Mutating a minibinder against quinol monooxygenase YgiN

The target is quinol monooxygenase YgiN from Seleniivibrio, or possibly one domain of it. The binding site spans a helical stretch, a loop and a strand, where hydrophobic side chains lie among charged ones.

Target sequence: MFIIHVKATLKEGYAEKFLNGLLNVRPDVLKEDGCREYTITILGDQVFCFEIWESDAHLDAHMKQPYMVEFFEKSKDWHEKDIEIKKYEVAQ

Starting minibinder, 88 residues: RSVVEIHEVGLKDFREKVENVAPKDSAKVVIEGFGLANEIEEAIDRLKLVGGDEDPVALEKIKKLKKIKSEAKDLIYALIKRMGEEAQ

The two are predicted to dock like this:
Amino acid sequence: MFIIHVKATLKEGYAEKFLNGLLNVRPDVLKEDGCREYTITILGDQVFCFEIWESDAHLDAHMKQPYMVEFFEKSKDWHEKDIEIKKYEVAQ
Amino acid sequence: RSVVEIHEVGLKDFREKVENVAPKDSAKVVIEGFGLANEIEEAIDRLKLVGGDEDPVALEKIKKLKKIKSEAKDLIYALIKRMGEEAQ
Repeated sequence: MFIIHVKATLKEGYAEKFLNGLLNVRPDVLKEDGCREYTITILGDQVFCFEIWESDAHLDAHMKQPYMVEFFEKSKDWHEKDIEIKKYEVAQ
Repeated sequence: RSVVEIHEVGLKDFREKVENVAPKDSAKVVIEGFGLANEIEEAIDRLKLVGGDEDPVALEKIKKLKKIKSEAKDLIYALIKRMGEEAQ
């Protein structure tokens, strides 16, 4: 089990689009096997996603979902900075 | 070794990982790719701080690092696209 923390810094005018894109997929993500948390927040031009996944295999399946692949491709040019992704192992 | 050479090697190694990644490891390699892009961005920021945007040597290094980062980003999104095709 591990935590994924995503920090996206968007170009001016794109943070709300990025937020809404994640909110749109969130109901489907929460139904995915191994998803324990998918929480999205916004502050200015930054959008954050806090995720908890049961295994690397569950995360891999999540990133392969058509709606996730489509969103990553759609949004690739909206970023002011490249996405920051941190992975933290949860001691069990 | 210079910061540019370090990240040229990093890009080469990342490209090889993308070309050879097993399907089950694709998400891990994507995360590693964004890590590389972030390291390059930090190196750019350090060069801007030291050079103050007026040092020709720092500016040339920044230009090269931006190209390396752009190539890494292209590989990341190519892998993301391939992951979508694998799910079919």

Every structure and binding outcome here comes from computation rather than experiment.

The binder meets the site with two helices. Helix 2 runs from the target's Asp60, Met63 and Lys64 across to its Ile83 and Ile85, while helix 3 covers the target's Val69, Phe72 and Lys76. Mutations are always in the binder, and each variant is built on the best design so far, initially the starting sequence.

What is the expected outcome of Glu41 to Gln together with Tyr77 to Lys?

Result: Binding is likely much impaired. Glu41 in helix 2 sits near the like-charged target Asp82, and Tyr77 in helix 3 rests against target Phe72 and Lys76. The variant has no reliable bound model. Losing the aromatic ring may outweigh any relief from repulsion, but the two effects cannot be separated.

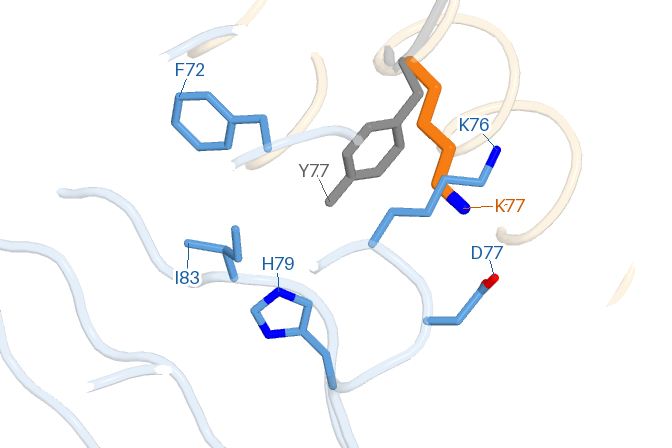
Tyr77 to Lys, laid onto the earlier pose, with the old side chain gray, the new one orange and target residues including Phe72 and Lys76 blue. In every panel, a dashed line is a polar contact in that particular model; the discussion ignores those that don't recur across predictions.

Suppose Ala27 to Gly and Ile31 to Arg are introduced. Is binding predicted to drop?

Result: No, it is predicted to stay about level, and the starting design stays. In helix 2, glycine keeps the backbone hydrogen bond to target Asp60 but gives up alanine's packing against target Leu59, Asp60 and Met63. Arg31 still touches target Ile85 and also reaches Leu59 and Met63, so its long chain may compensate. Binder Glu86 and Ala87 lose their contacts with target Lys64.

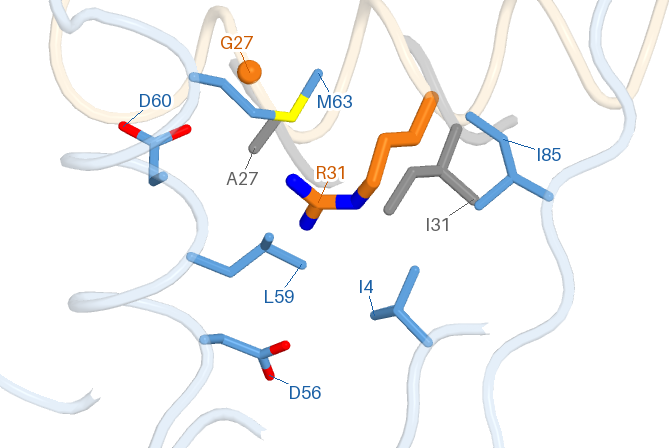
Ala27 to Gly and Ile31 to Arg, with target Leu59, Asp60, Met63 and Ile85.

How does a variant with Glu41 to Arg and Glu86 to Asp compare with the best design so far?

Result: Its predicted affinity falls far short. Arginine might seem a natural partner for target Asp82, while aspartate shortens the helix 3 side chain that forms a salt bridge with target Lys64. With no dependable pose, the contacts cannot show which mutation is responsible.

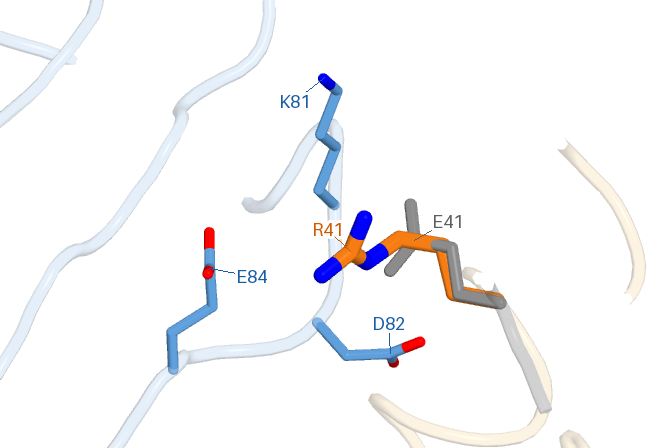
Glu41 to Arg, with target Lys81, Asp82 and Glu84.

What does Tyr77 to Phe do to the strength of the complex?

Result: It greatly weakens the modelled complex. The ring that lies against target Phe72 and Lys76 loses only its hydroxyl, yet the binder can no longer be placed with confidence. The hydroxyl seems to matter, although tyrosine's packing contacts do not explain why.

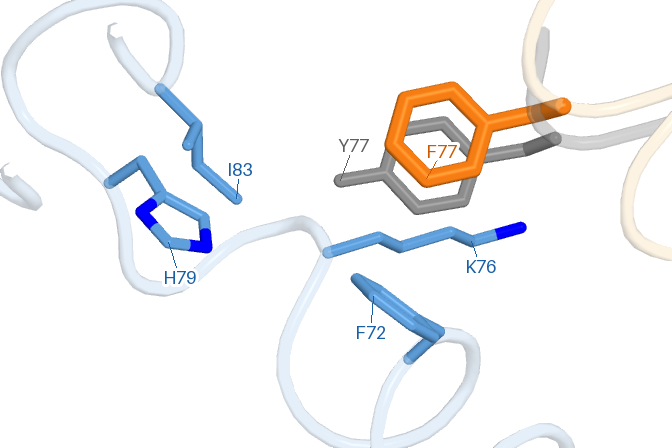
Tyr77 to Phe, with target Phe72, Lys76 and His79.

Is the variant with Ser26 to Gln and Lys28 to Asn a stronger binder?

Result: Yes, it is predicted to be far stronger, and both mutations are carried forward. In helix 2, Ser26 makes a backbone hydrogen bond to target Asp60, whereas Gln26 bonds to target Lys64. Lys28 has no steady partner, but Asn28 hydrogen-bonds to target Lys87, which plausibly prefers a neutral amide to another positive charge. Binder Asn38 also gains a bond to the backbone of target Asp82, while binder Glu86 loses its salt bridge. Neither mutation can be credited alone.

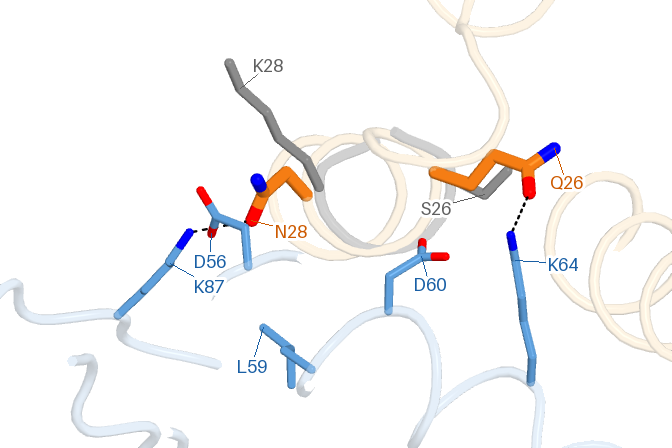
Ser26 to Gln and Lys28 to Asn, with target Asp60, Lys64 and Lys87.

Imagine the best design so far with Val30 to Met and Phe34 to Asp. How would its affinity compare?

Result: Predicted affinity is much lower. These helix 2 residues cover hydrophobic surface, Val30 on target Met63 and Phe34 on target Ile83 and Ile85. No trustworthy pose emerges. Burying a carboxylate against two isoleucines is probably costly, though the larger methionine may contribute.

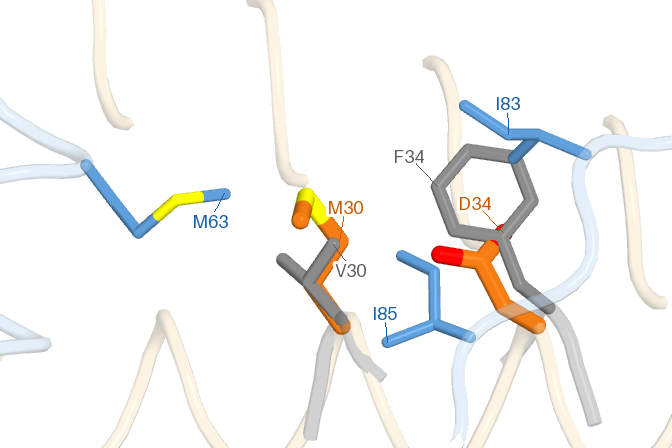
Val30 to Met and Phe34 to Asp, with target Met63, Ile83 and Ile85.

What outcome is expected from Lys73 to Arg?

Result: Binding is predicted to improve, and this becomes the best design so far. The helix 3 lysine lies against target Asp82 and forms a salt bridge with it. Arginine keeps that bridge, adds one to target Asp77 and hydrogen-bonds to the backbone of target Lys76. Its broad guanidinium group appears suited to reaching several partners in this acidic patch.

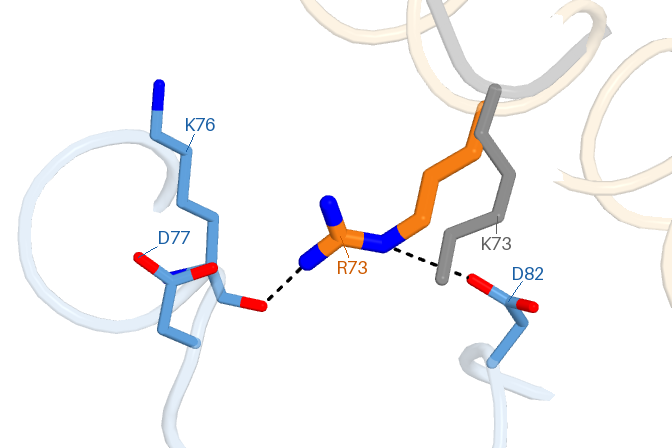
Lys73 to Arg, with target Lys76, Asp77 and Asp82.

Assume Gly84 to Arg is introduced. Is binding predicted to drop?

Result: Yes, it is predicted to drop sharply. Gly84 in helix 3 only grazes target Lys64 and Val69. Arginine settles against Val69, but binder Ile80 loses its own contact with that residue, suggesting that the added bulk disturbs the existing fit.

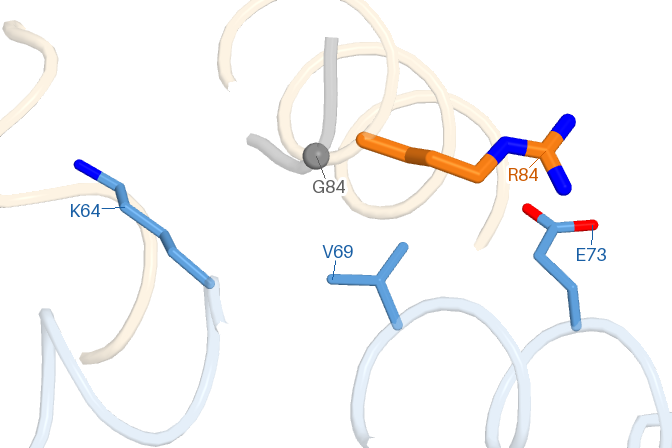
Gly84 to Arg, with target Lys64, Val69 and Glu73.

How does Arg73 to Lys combined with Gly84 to Arg compare with the best design so far?

Result: It falls well short in computed affinity. Lys73 keeps the bridge to target Asp82 but gives up the bonds to target Lys76 and Asp77. Arg84 touches target Val69 and now forms a salt bridge with target Glu73, yet binder Ile80 again loses Val69. The new charge pair does not rescue the variant.

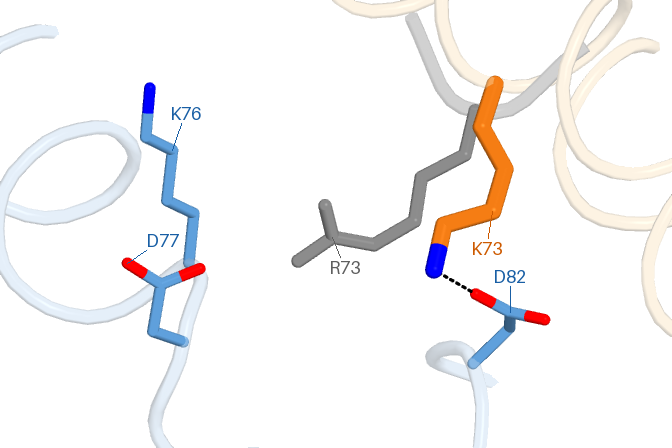
Arg73 to Lys, with target Lys76, Asp77 and Asp82.

What does Lys24 to Pro do to the strength of the complex?

Result: Nothing notable is predicted, and it is not kept. Lys24, early in helix 2, brushes target Asp60, while proline rests on target Ala57. Binder Gln26 and Asn28 gain hydrogen bonds to target Asp60 and Asp56, respectively. However, binder Asp25 approaches the like-charged Asp56, binder Pro23 loses its bond to target Lys64, and binder Met83 leaves target Met63. Gains and losses seem to cancel.

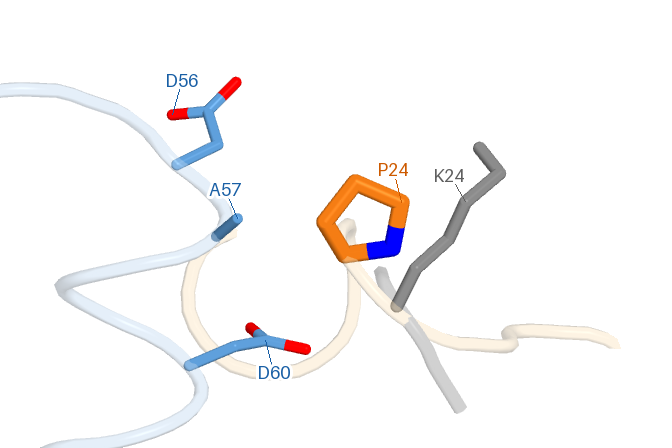
Lys24 to Pro, with target Asp56, Ala57 and Asp60.

Is a variant pairing Lys24 to Pro with Lys69 to Arg a stronger binder?

Result: No, it is predicted to be much weaker. Proline brings similar shifts around target Asp56 and Asp60. In helix 3, Lys69 forms a salt bridge with target Asp82, which Arg69 hardly reaches. Binder Asn38 also loses its packing against target Glu84, and binder Arg73 its bond to target Lys76. Since proline alone changes the outcome little, Arg69 appears costly in this particular combination.

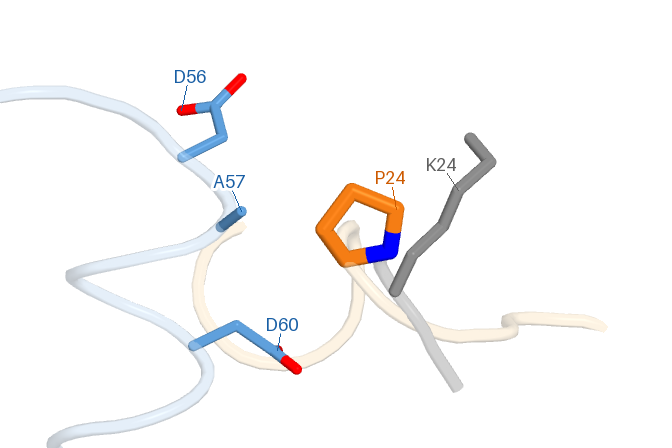
Lys24 to Pro in the paired variant, with target Asp56, Ala57 and Asp60.

Picture a version differing only by Phe34 to Val and Arg73 to Leu. How would its affinity compare?

Result: Expected affinity is far lower. No reliable pose is available, but valine offers less surface to target Ile83 and Ile85, and leucine cannot replace arginine's salt bridges to target Asp77 and Asp82. Either loss could matter.

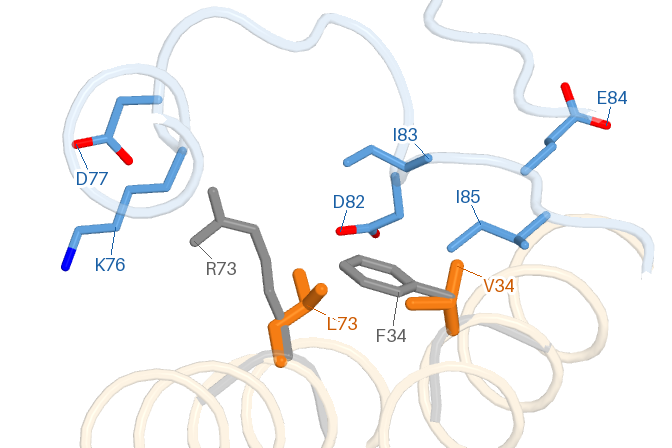
Phe34 to Val and Arg73 to Leu, laid onto the earlier pose, with target Asp77, Asp82, Ile83 and Ile85.

What is the expected outcome of Asn38 to Asp with Lys81 to Ile?

Result: Binding is likely severely impaired. Asn38 in helix 2 hydrogen-bonds to the backbone of target Asp82 and Ile83, while Lys81 in helix 3 only skims target Glu73. Aspartate lacks the amide's hydrogen-bond donor and brings negative charge to an acidic area. That is a plausible cause, but the pose is uncertain and the mutation is not isolated.

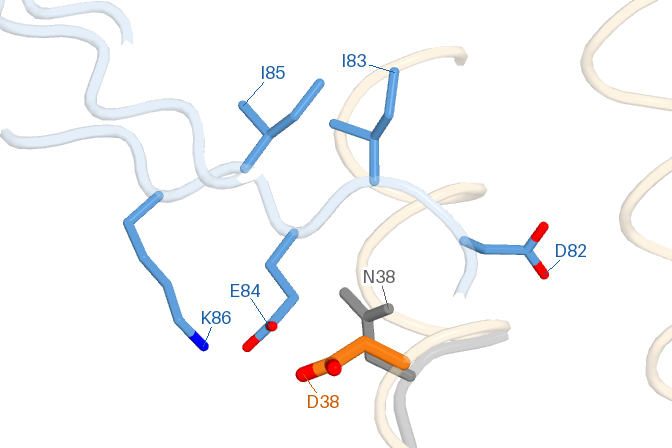
Asn38 to Asp, with target Asp82, Ile83 and Glu84.

Suppose Pro23 to Asn and Arg73 to Trp are made. Is binding predicted to drop?

Result: Yes, a steep drop is predicted. Pro23 makes a backbone hydrogen bond to target Lys64 and may help shape the start of helix 2. Tryptophan puts a bulky, uncharged ring where arginine pairs with target Asp77 and Asp82. Without a credible bound model, both remain suspects.

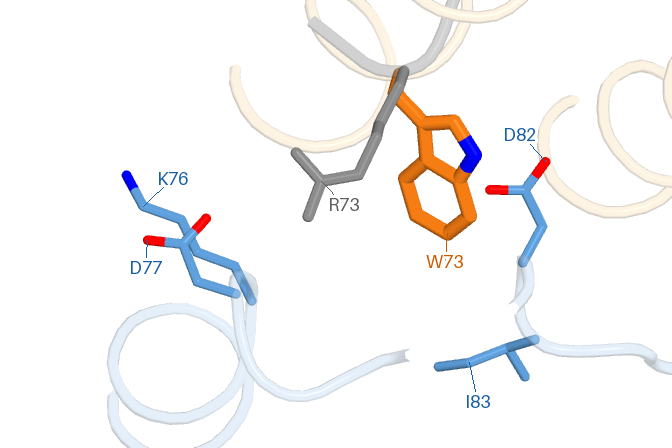
Arg73 to Trp, with target Lys76, Asp77 and Asp82.

How does Phe34 to Val plus Tyr77 to Arg compare with the best design so far?

Result: It trails far behind in predicted affinity. Both helices lose an aromatic ring, one lying on target Ile83 and Ile85 and the other on target Lys76, where arginine could also meet repulsion. The variant's placement is unresolved, but the outcome fits the earlier replacements of these rings.

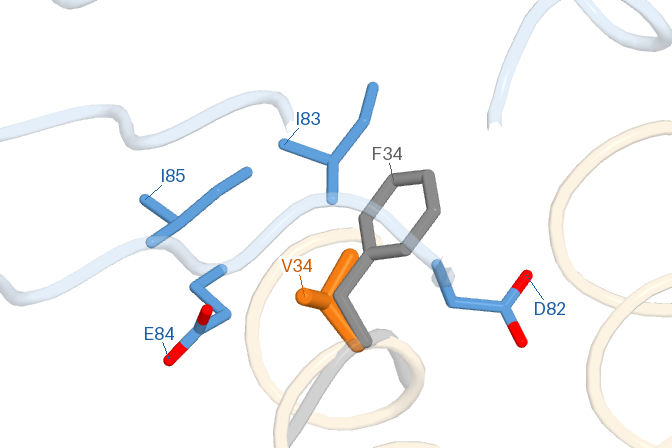
Phe34 to Val, laid onto the earlier pose, with target Ile83 and Ile85.

What does Asn38 to Ser do to the strength of the complex?

Result: It is predicted to weaken it. Asparagine bonds to the backbone of target Asp82 and Ile83 and lies against target Glu84, whereas serine makes only glancing contact with Ile83 and Glu84. Serine can form hydrogen bonds too, but is probably too short to make them here.

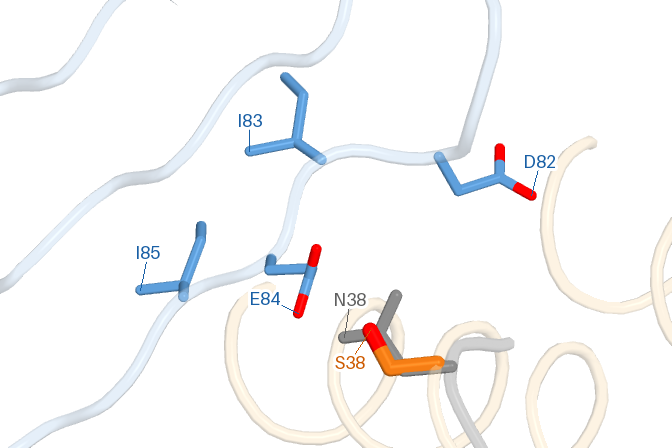
Asn38 to Ser, with target Asp82, Ile83 and Glu84.

Is the variant with Ala27 to Ser and Lys69 to Arg a stronger binder?

Result: Yes, it is predicted to be stronger, and both mutations are kept. Ser27 retains alanine's backbone bond to target Asp60 and its packing against Asp60 and Met63. It loses target Leu59 but adds a side-chain hydrogen bond to Asp60. Arg69 again gives up the bridge to target Asp82, and binder Arg73 loses its bonds to target Lys76 and Asp77. The new hydroxyl is a plausible source of the gain, although serine is never tested alone.

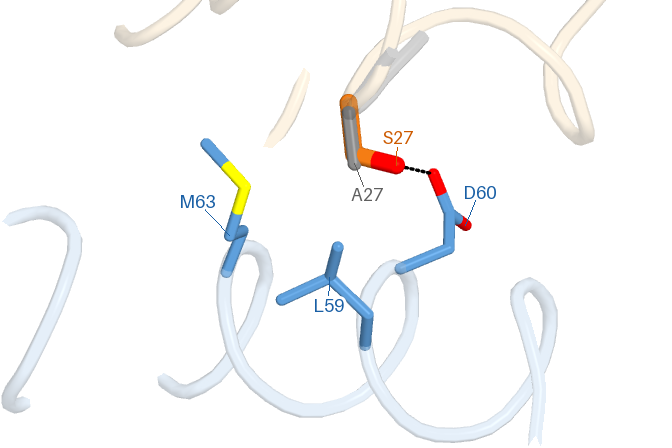
Ala27 to Ser, with target Leu59, Asp60 and Met63.

Imagine changing only Gly84 to Tyr. How would affinity compare?

Result: Computed affinity is much lower. Glycine scarcely meets target Val69, while tyrosine presses against target Val69 and Glu70. The added contacts do not explain the decline, but together with the arginine variants they suggest that this position tolerates bulk poorly.

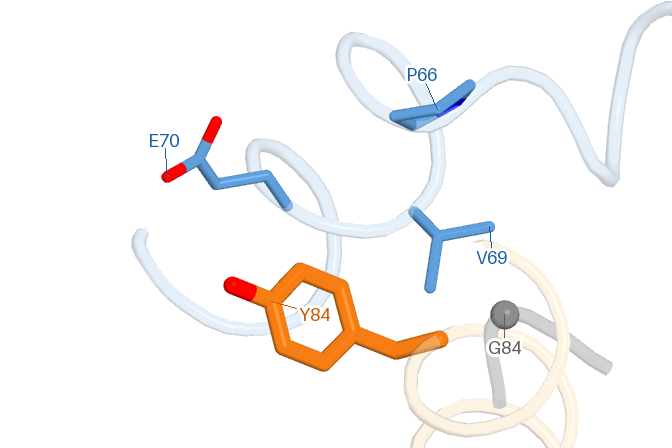
Gly84 to Tyr, with target Pro66, Val69 and Glu70.

What outcome is expected from Phe34 to Asn with Arg73 to Gln?

Result: Binding is expected to be much impaired. Asn34 touches target Ile85 but no longer Ile83. Gln73 lies against target Asp82, with a neutral hydrogen bond in place of the salt bridge. Binder Arg69 takes up a bridge to Asp82, apparently without making up for the lost ring and charge.

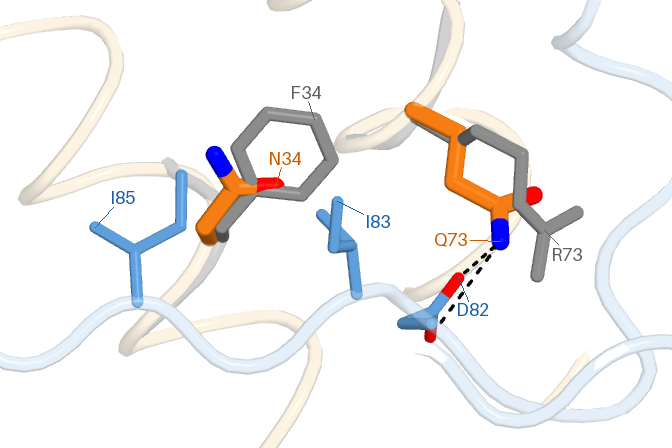
Phe34 to Asn and Arg73 to Gln, with target Asp82, Ile83 and Ile85.

The best design overall carries Ser26 to Gln, Ala27 to Ser, Lys28 to Asn, Lys69 to Arg and Lys73 to Arg. It is predicted to bind far better than the start, with a confidently modelled interface.

Final sequence: RSVVEIHEVGLKDFREKVENVAPKDQSNVVIEGFGLANEIEEAIDRLKLVGGDEDPVALEKIKKLKKIRSEARDLIYALIKRMGEEAQ

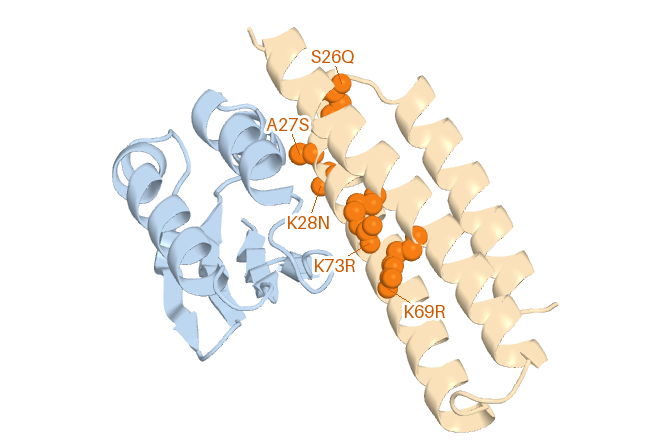
The final complex, with the target pale blue, the binder pale orange and side chains that differ from the start as orange spheres.

For this target, the predictions favor hydrophobic packing bordered by well-placed polar groups. Binder Val30 and Met83 cover target Met63, binder Ile31 and Phe34 meet target Ile85, with Phe34 also reaching Ile83, and binder Tyr77 and Ile80 lie on target Phe72. Every variant replacing Phe34 or Tyr77 fares far worse, though only Tyr77 is tested alone, and there even phenylalanine falls short.

Around that core, the predictions favor neutral hydrogen-bonding side chains on helix 2: Gln26 for target Lys64, Ser27 for target Asp60, Asn28 for target Lys87, and Asn38 for the backbone of target Asp82 and Ile83. On helix 3 they favor arginine at position 73, facing target Asp82. They argue against large side chains at binder position 84, a shorter or acidic residue at 38, and combinations that remove the charge at 73. Binder Arg69 appears in both a gain and a large loss, so it is best judged alongside the mutations that accompany it.